# Reading a nanobody interface on a bacterial PDZ domain protein

The target is a PDZ domain-containing protein from an Acidobacteriota bacterium; PDZ domains are best known for gripping the tail ends of other proteins. The binder is a nanobody, a single antibody domain that makes most of its contacts through three loops called CDR1, CDR2 and CDR3. Both chains are numbered straight along the sequence shown, not by an antibody scheme.

Target: MRTRTLSVVIAAVSFLIVTAHADDKKPKCTTPPAECERIIRQMLSGRRYLGVQLQELNPGLSVKSVVEEGPADRANLRPGDRFMAVNGKSTKDATIQDFKKILTDAKETGRLWIIVQRDGILKKIELRMEPYTKAQIDKIVAQHLAEAHAIVASAPPQP

Starting nanobody: EVQLQASGGGLVQPGGSLRLSCAASGITFSTYAMSWYRQAPGKQREVVATILSDGKTIYQDSVEGRFTISRDMAKNTVYLQMNSLKPEDTAVYFCNARRLGDEIEDYWGQGTQVTVSS

Folding the sequences together gives this model.
């Protein structure tokens, strides 16, 4: 799988799902593993995710892929859909940063009202972004510890 | 109570023009997205044009360049100027107001018939 030059979309991440995927395979983390785990759990607590990988059209944004069985998939967002509006705000010429702000403004309820253009037709899509589950957070933490701290999957701490 | 009243439909020849109006009461337009939908016989209702709360507009590909959605905030009225009408534009046209509040608010007007016939 090839590294993309402009954007990397991590499936099942928070509101905005676009990060640059660095070619650096080993980020250095000097924070102790237990504290790093606590920070990650705190950062993800209460956050919501949409479940799409975005593609930049310059201008505008489309769906490149959807997380299987995620909020976007269940709401019938499809690859190739061009975002025209979200929650009453135009996304026709939106940058990724514009899209991020819209999702951030919706963080309390997670509700999104979306207009996409698909094959020349406007479609309205309604969905609710979902909080991360404990299992999802556990997986993200385990992956970070394995990649950034060279820790092989270990038994998680008990509450 | 919210009421949306669509008007301005009629019979027109191909290439002609019509202006639809949708007067609203019980809401203040500045926080709503206003849309025109249409439904042709035997077809599903589809979004034709939307004017968003920030004033920006969105059009279905088949009408872009021919139709213009606009609004008059003082009259609480949204308009659809339809130029270069074609037989395939024949439909019942509906106005819609939508806003995201605690729940999605979604209000519909009664339809107005547009017929384009040679």
């Amino acid at each position: 799988m090839r590294t993309r030059t402009l954007s990397v979309v991590i499936a099942a991440v928070s509101f905005l799902i676009v990060t640059a995927h660095a070619d650096d395979k080993k980020p250095k983390c000097t924070t102790p593993p237990a504290e790093c785990e606590r920070i990650i759990r705190q950062m993800l607590s209460g956050r919501r995710y949409l479940g799409v990988q975005l593609q930049e059209l310059n201008p505008g944004l489309s769906v490149k892929s959807v997380v299987e069985e995620g909020p976007a998939d269940r709401a019938n967002l499809r690859p190739g859909d061009r975002f025209m509006a979200v929650n009453g705000k135009s996304t026709k010429d939106a940058t990724i940063q514009d899209f991020k702000k819209i999702l951030t403004d919706a963080k309390e309820t997670g509700r999104l009202w979306i207009i996409v253009q698909r094959d020349g037709i406007l479609k309205k899509i309604e969905l609710r972004m979902e909080p991360y589950t404990k299992a999802q957070i556990d997986k993200i933490v385990a992956q970070h510890l394995a990649e950034a701290h060279a820790i092989v999957a270990s038994a998680p701490p008990q509450p | 109570e919210v009421q949306l009243q669509a008007s301005g439909g009629g019979l027109v020849q191909p290439g002609g023009s019509l202006r639809l109006s949708c007067a609203a009461s019980g809401i203040t337009f500045s926080t709503y997205a206003m849309s025109w939908y249409r439904q042709a016989p035997g077809k599903q209702r589809e979004v034709v044009a939307t004017i968003l709360s920030d004033g920006k507009t969105i059009y279905q590909d088949s009408v872009e360049g021919r139709f213009t959605i606009s609004r008059d905030m003082a009259k609480n009225t949204v308009y659809l100027q339809m130029n270069s009408l074609k037989p395939e534009d024949t439909a019942v046209y509906f106005c819609n107001a939508r806003r995201l509040g605690d729940e999605i608010e979604d209000y519909w007007g009664q339809g107005t018939q547009v017929t384009v016939s040679s």

Structures and outcomes alike are computed: each effect comes from comparing a prediction model's interface scores, and nothing here has been measured.

In the starting model, the nanobody sits across target strands that include Trp113, Ile115, Leu122, Lys124 and Glu126, and reaches a loop around Gly88 to Ser90. From CDR2, Leu52 rests against Ala85, Gly88, Lys89 and Ser90, while Ile58 covers Met84 and Leu122. From CDR3, Arg98 lies on Trp113 and pairs with Glu126, Leu100 touches Asn87 and Arg111, and Glu103 forms a salt bridge with Arg111. Ala33 in CDR1 also meets Trp113. This is the first baseline, and each design below is compared with the best one so far.

1. Q: What happens when two CDR2 residues change together, Thr50 to Ser and Lys56 to Leu? A: The pair is expected to hurt badly, so the baseline stays. Before the change, Thr50 only grazes the target's Ile115 and Lys56 lies against Ser90. The model no longer places the variant reliably, so its new contacts cannot be read. Leu gives up the charge of Lys beside a polar serine, which may matter, but the two effects cannot be separated.

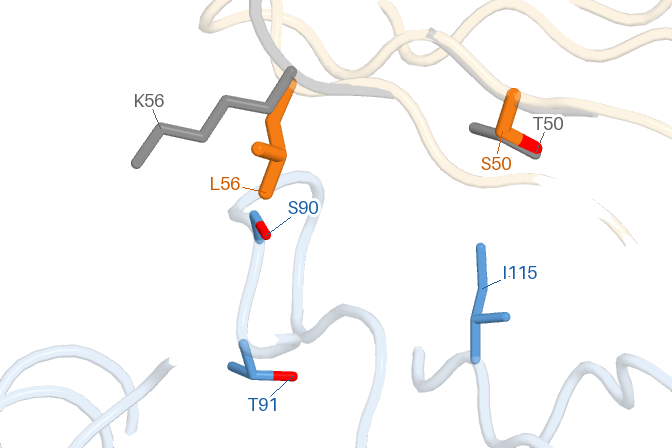
Thr50 to Ser and Lys56 to Leu, laid onto the earlier design's pose, with the old side chains gray, the new ones orange, and target residues Ser90, Thr91 and Ile115 blue. In every panel, a dashed line is a polar contact in that particular model; the text follows the consensus of the predictions, so the two can differ.

2. Q: Can Leu52 to Met in CDR2, joined by Gly101 to Ala in CDR3, improve the fit? A: This design is a poorer predicted binder, and neither substitution is kept. Leu52 touches the target's Ala85, Gly88, Lys89 and Ser90; Met52 keeps the last three but loses Ala85. Position 101 has no steady target contact in either version. The lost Ala85 contact may contribute, though the pairing leaves the cause open.

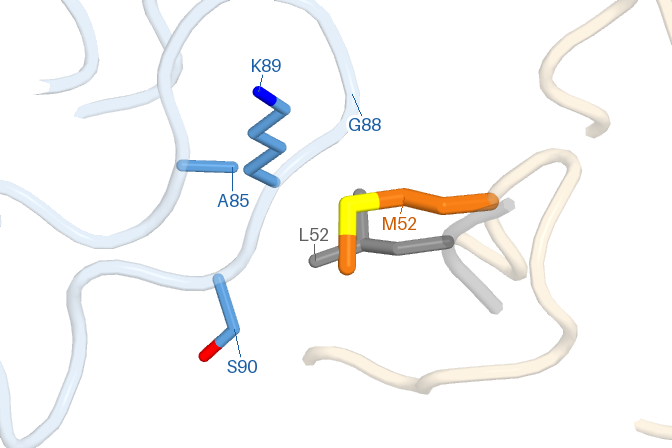
Leu52 to Met, with target residues Ala85, Gly88, Lys89 and Ser90.

3. Q: What does an aromatic ring do at the same CDR2 position, with Leu52 to Tyr alone? A: It is far inferior by the score, and Leu52 remains in the baseline. The leucine sits among Ala85, Gly88, Lys89 and Ser90 on the target, whereas the tyrosine variant has no dependable predicted placement. Tyr is bulkier and carries a polar hydroxyl, so it probably fits poorly where a compact greasy side chain sat. Here the substitution stands alone, so the loss belongs to it.

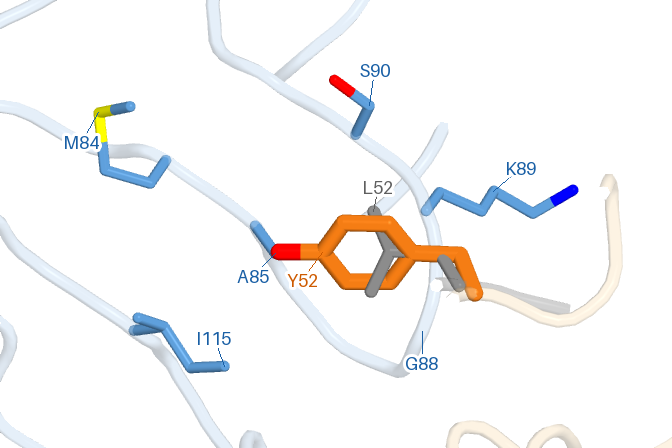
Leu52 to Tyr, with target residues Met84, Ala85, Gly88, Lys89, Ser90 and Ile115.

4. Q: How does the interface respond to Ile58 to Lys in CDR2 together with Asp102 to Glu in CDR3? A: The combination is predicted to weaken binding severely, and the baseline is unchanged. Ile58 covers the target's Met84 and Leu122, both greasy, while Asp102 uses its backbone to hydrogen-bond Arg111. No trustworthy arrangement emerges for the variant. Placing a charged lysine against two greasy residues is a likely problem, but the share due to Glu102 is unknown.

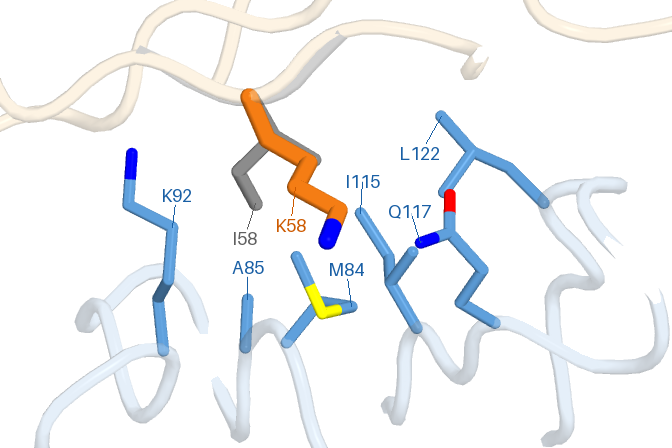
Ile58 to Lys, laid onto the earlier design's pose, with target residues Met84, Ala85, Lys92, Ile115, Gln117 and Leu122.

5. Q: Does Tyr59 to Ile, at the edge of CDR2, make a difference? A: It is expected to help, and Ile59 enters the baseline. Both side chains only brush the target's Gln117 and Leu122, so direct contact does not explain the gain. Changes appear elsewhere: Ser35 now hydrogen-bonds Lys124, Ile58 reaches Ile115, and Asp61 forms a salt bridge with Arg82, while Leu100 loses Asn87. The benefit may come through these small shifts.

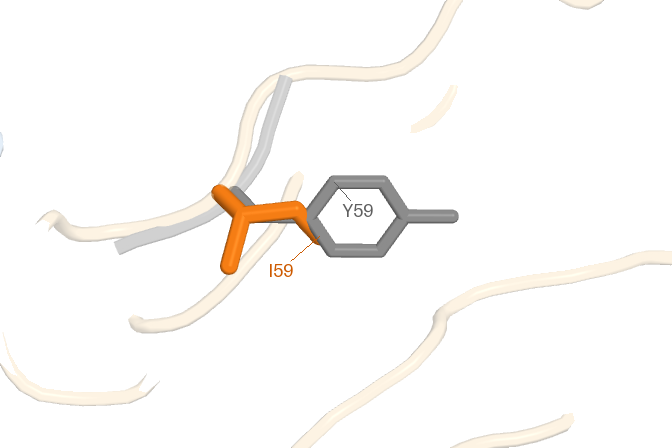
Tyr59 to Ile, with no target residue close enough to be drawn.

6. Q: What if three CDR3 residues change at once: Arg98 to Ile, Asp102 to Glu and Ile104 to Arg? A: The triple is expected to be a much weaker binder, and the baseline carries on without it. Arg98 loses its salt bridge with the target's Glu126, though Ile98 still touches Trp113 and Lys124. Arg104 makes its own salt bridge with Glu126 but also lies near Arg111, a like charge. Glu102 barely meets Arg111. Asp106 gains a salt bridge with Lys124, while Ser35, Tyr37 and Val47 lose contacts there. The crowding of positive charge may hurt, but no single substitution can be blamed.

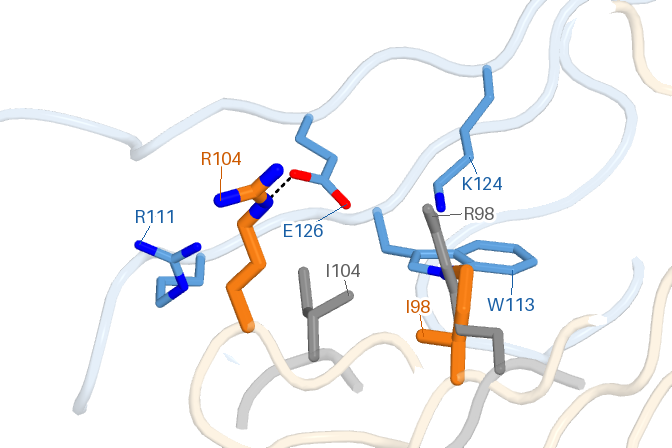
Arg98 to Ile and Ile104 to Arg, with target residues Arg111, Trp113, Lys124 and Glu126.

7. Q: Can CDR2 take Leu52 to Glu and Thr57 to Ile, with Asp102 to Glu in CDR3? A: By the score this design is far inferior, and all three substitutions are dropped. In the baseline, Leu52 touches the target's Ala85, Gly88 and Ser90, Thr57 grazes Lys92, and Asp102 lightly meets Thr109 and Arg111. The variant's position is too uncertain to interpret. A charged glutamate in place of greasy Leu52 is a plausible cause, but the other two changes may also contribute.

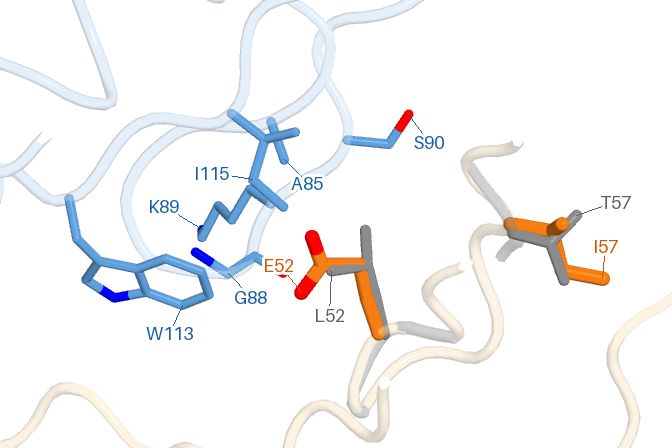
Leu52 to Glu and Thr57 to Ile, laid onto the earlier design's pose, with target residues Ala85, Gly88, Lys89, Ser90, Trp113 and Ile115.

8. Q: What follows from Ser35 to Lys in CDR1? A: Predicted binding drops sharply, and Ser35 stays. This small polar residue hydrogen-bonds the target's Lys124. With Lys35, the model offers no pose worth reading. The new side chain is much longer and positively charged, so repulsion from Lys124 is a reasonable inference. As the only substitution, it accounts for the whole loss.

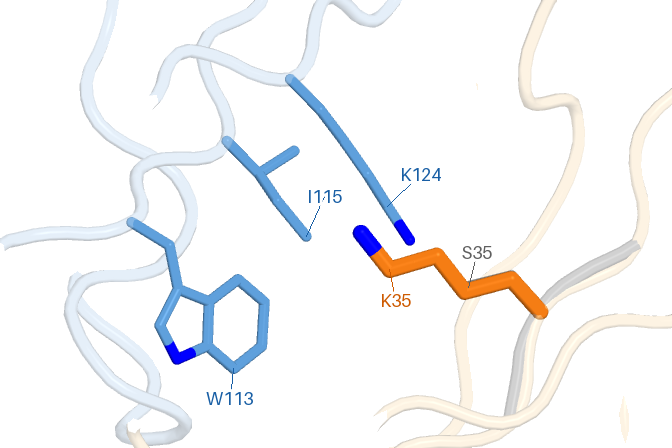
Ser35 to Lys, laid onto the earlier design's pose, with target residues Trp113, Ile115 and Lys124.

9. Q: What happens when side chains are trimmed or neutralized through Ser35 to Ala, Leu100 to Gly and Asp102 to Asn? A: The result is a poorer predicted binder, and the baseline holds. Ala35 loses the hydrogen bond to the target's Lys124. Leu100 covers Gly88 and Trp113, but Gly100 only skims Trp113. Asn102 does settle against Thr109. Tyr37 and Val47 also lose their contacts with Lys124. Removing the greasy side chain at 100 probably costs contact, though the three effects remain entangled.

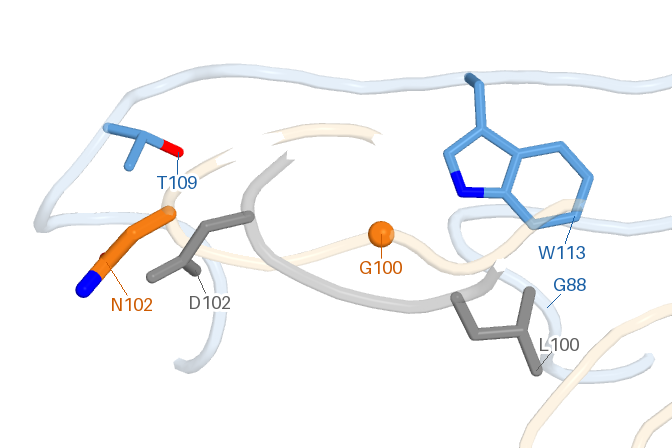
Leu100 to Gly and Asp102 to Asn, with target residues Gly88, Thr109 and Trp113.

10. Q: How does CDR3 fare with Arg98 to Asn as the sole change? A: It is predicted to weaken binding, so Arg98 is retained. Arg98 lies on the target's Trp113 and forms a salt bridge with Glu126, despite having Lys124 nearby. Asn98 keeps Trp113 and hydrogen-bonds it, but the salt bridge is gone. Leu100 regains Asn87, while Ser35 and Val47 lose Lys124 and Ile58 loses Ile115. The shorter, uncharged side chain likely cannot replace what arginine provides.

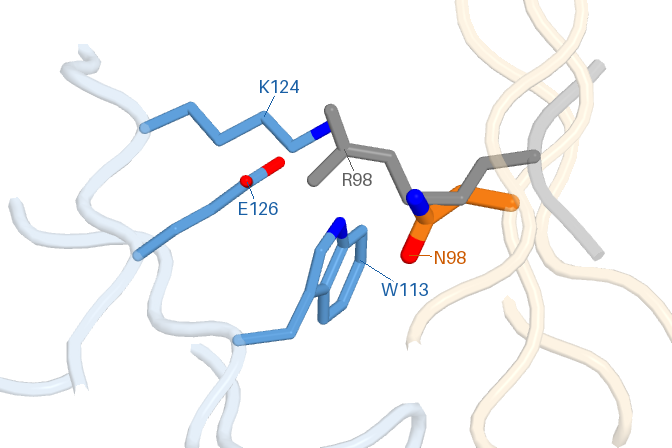
Arg98 to Asn, with target residues Trp113, Lys124 and Glu126.

11. Q: Are greasy side chains interchangeable here, as tested by Leu52 to Ile in CDR2 and Leu100 to Met in CDR3? A: The pair is expected to hurt badly, and both leucines stay. Leu52 touches the target's Ala85, Gly88 and Ser90; Leu100 touches Gly88 and Trp113. The variant yields no reliable pose, so the lost contacts cannot be traced. Since greasiness is largely preserved, side-chain shape may matter, but the design does not show at which position.

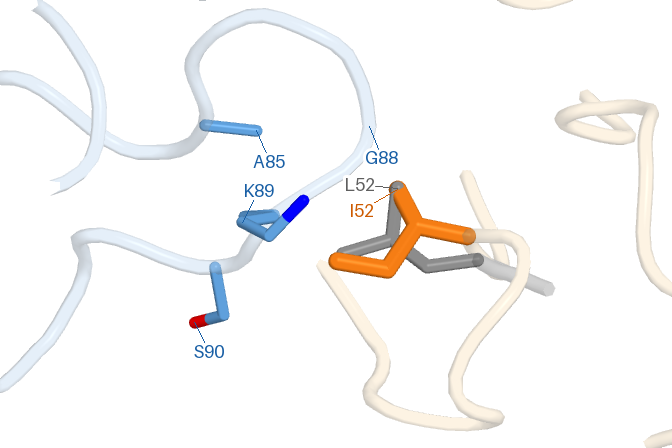
Leu52 to Ile, with target residues Ala85, Gly88, Lys89 and Ser90.

12. Q: What do Leu100 to Ile and Ile104 to Arg do together in CDR3? A: They are predicted to strengthen binding, and both join the baseline. The contacts do not explain why. Ile100 keeps the target's Gly88 but loses Trp113, and Arg104 barely reaches Arg111, where Ile104 had covered Arg111, Trp113 and Glu126. The gain belongs to the pair, not to either substitution alone.

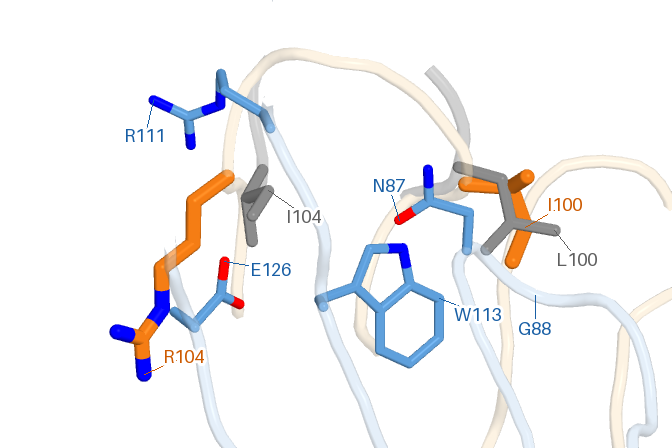
Leu100 to Ile and Ile104 to Arg, with target residues Asn87, Gly88, Arg111, Trp113 and Glu126.

13. Q: With Arg104 in place, does returning Ile100 to Leu matter? A: It is predicted to make almost no difference, and Ile100 stays in the baseline. Ile100 touches the target's Gly88; Leu100 touches Gly88 and Trp113. The added contact brings no clear benefit. The two side chains are equally greasy and similar in size, which may be why either is tolerated.

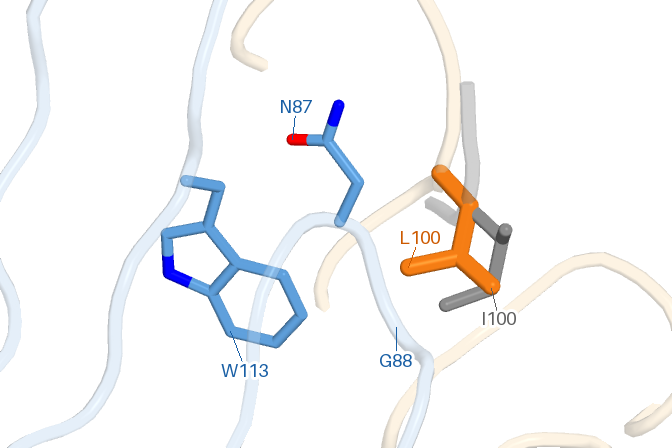
Ile100 to Leu, with target residues Asn87, Gly88 and Trp113.

14. Q: What comes of Thr50 to Val in CDR2 with Arg98 to Phe and Ile100 to Leu in CDR3? A: The trio is superior by the score and becomes the baseline. Val50 keeps the target's Ile115. Phe98 gives up arginine's salt bridge but lies against Trp113 and Glu126. Leu100 now covers Arg111, Leu112 and Trp113, and Gly101's backbone hydrogen-bonds Arg111. In exchange, Gln60 loses Ile121, and Asp61 loses its salt bridge with Arg82 and a backbone hydrogen bond to Gln117. More greasy and aromatic surface near Trp113 may help, but the credit is shared.

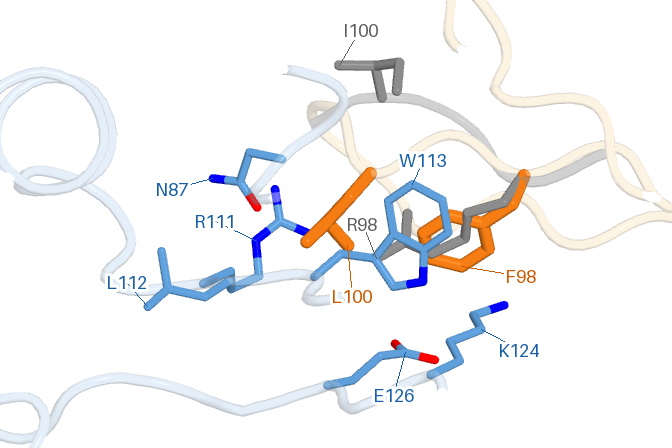
Arg98 to Phe and Ile100 to Leu, with the old binder laid onto the new pose and target residues Asn87, Arg111, Leu112, Trp113, Lys124 and Glu126.

15. Q: Is the charge at CDR3's Asp106 needed, or will Asp106 to Ser do? A: The substitution is expected to be neutral, and Asp106 stays. Neither side chain has a steady contact with the target, which fits the flat result. Asp102 does gain a backbone hydrogen bond to Arg111, but with no visible payoff.

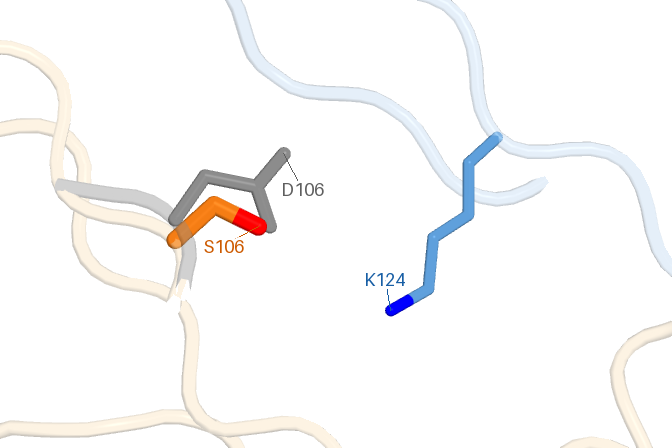
Asp106 to Ser, with target residue Lys124.

16. Q: Would a positive charge serve better than the ring, with Phe98 to Lys? A: It is a poorer predicted binder, and Phe98 is kept. Both side chains touch the target's Trp113 and Glu126, and Lys98 even adds a salt bridge with Glu126. Asp106, however, now lies near that same glutamate, a like charge. The aromatic ring probably suits Trp113 better than lysine does, and the salt bridge does not make up the difference.

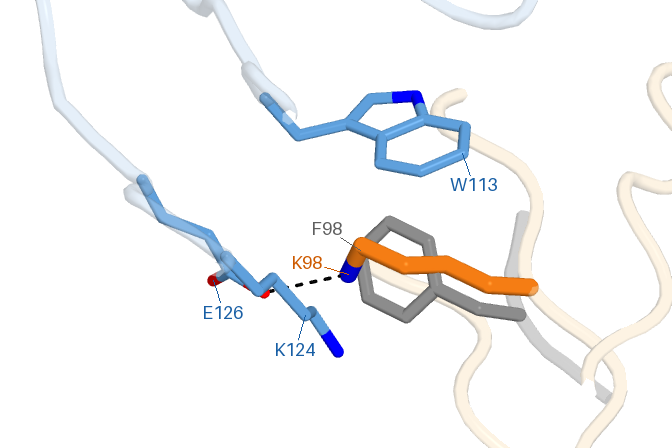
Phe98 to Lys, with target residues Trp113, Lys124 and Glu126.

17. Q: Does trimming CDR1 through Phe29 to Val change anything? A: Predicted binding stays about level, and Phe29 remains. Neither side chain has a steady target contact, so a small effect is unsurprising.

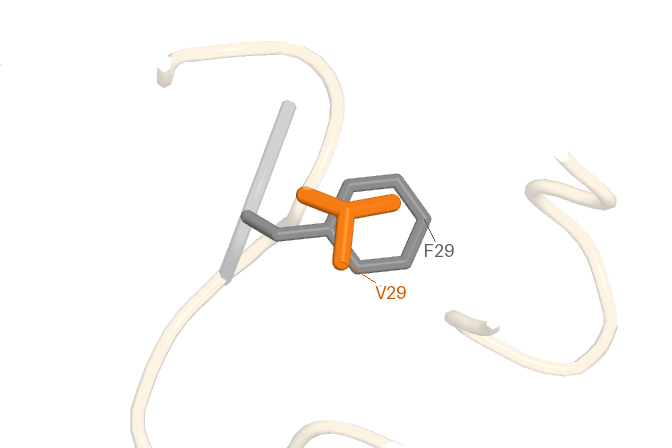
Phe29 to Val, with no target residue close enough to be drawn.

The overall best is therefore the design that introduced Val50, Phe98 and Leu100. Compared with the start, it carries Thr50 to Val, Tyr59 to Ile, Arg98 to Phe and Ile104 to Arg; position 100 is leucine again. It is predicted to be a far stronger binder than the starting nanobody, with a confidently modelled interface in which Arg104 forms a salt bridge with the target's Glu126.

Final nanobody: EVQLQASGGGLVQPGGSLRLSCAASGITFSTYAMSWYRQAPGKQREVVAVILSDGKTIIQDSVEGRFTISRDMAKNTVYLQMNSLKPEDTAVYFCNAFRLGDEREDYWGQGTQVTVSS

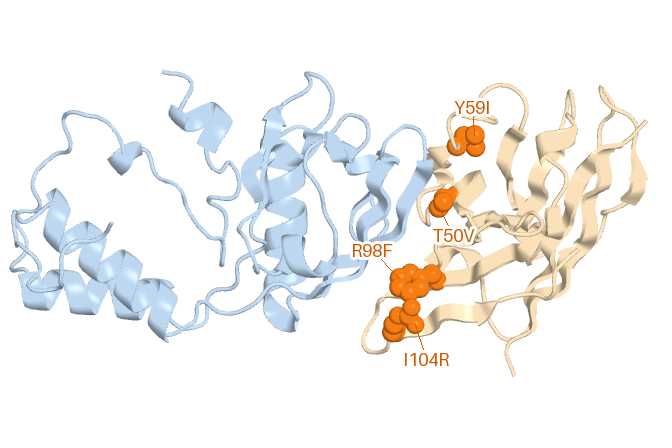
The whole final complex, with the target pale blue, the binder pale orange, and side chains that differ from the start shown as orange spheres.

What does this target want from a binder? The predictions favor a greasy center with selected polar contacts around it. At position 52, keep leucine against Ala85, Gly88 and Ser90: tyrosine alone fails badly, and every design with methionine, isoleucine or glutamate there also loses. Keep Ile58 over Met84, Ile115 and Leu122; lysine there appears only in a losing pair. Near Trp113, the predictions favor phenylalanine at 98 over lysine, and leucine or isoleucine at 100, while glycine at 100 appears only in a losing group.

Keep position 35 small and polar, and avoid lysine there, facing Lys124. Valine at 50 and arginine at 104 both belong to the best design, but neither is proven alone, and Arg104 also appears in a losing triple. Ile59 helps by itself for reasons its contacts do not reveal. Positions 29 and 106 tolerate the single changes tried, so they look like poor places to seek large gains.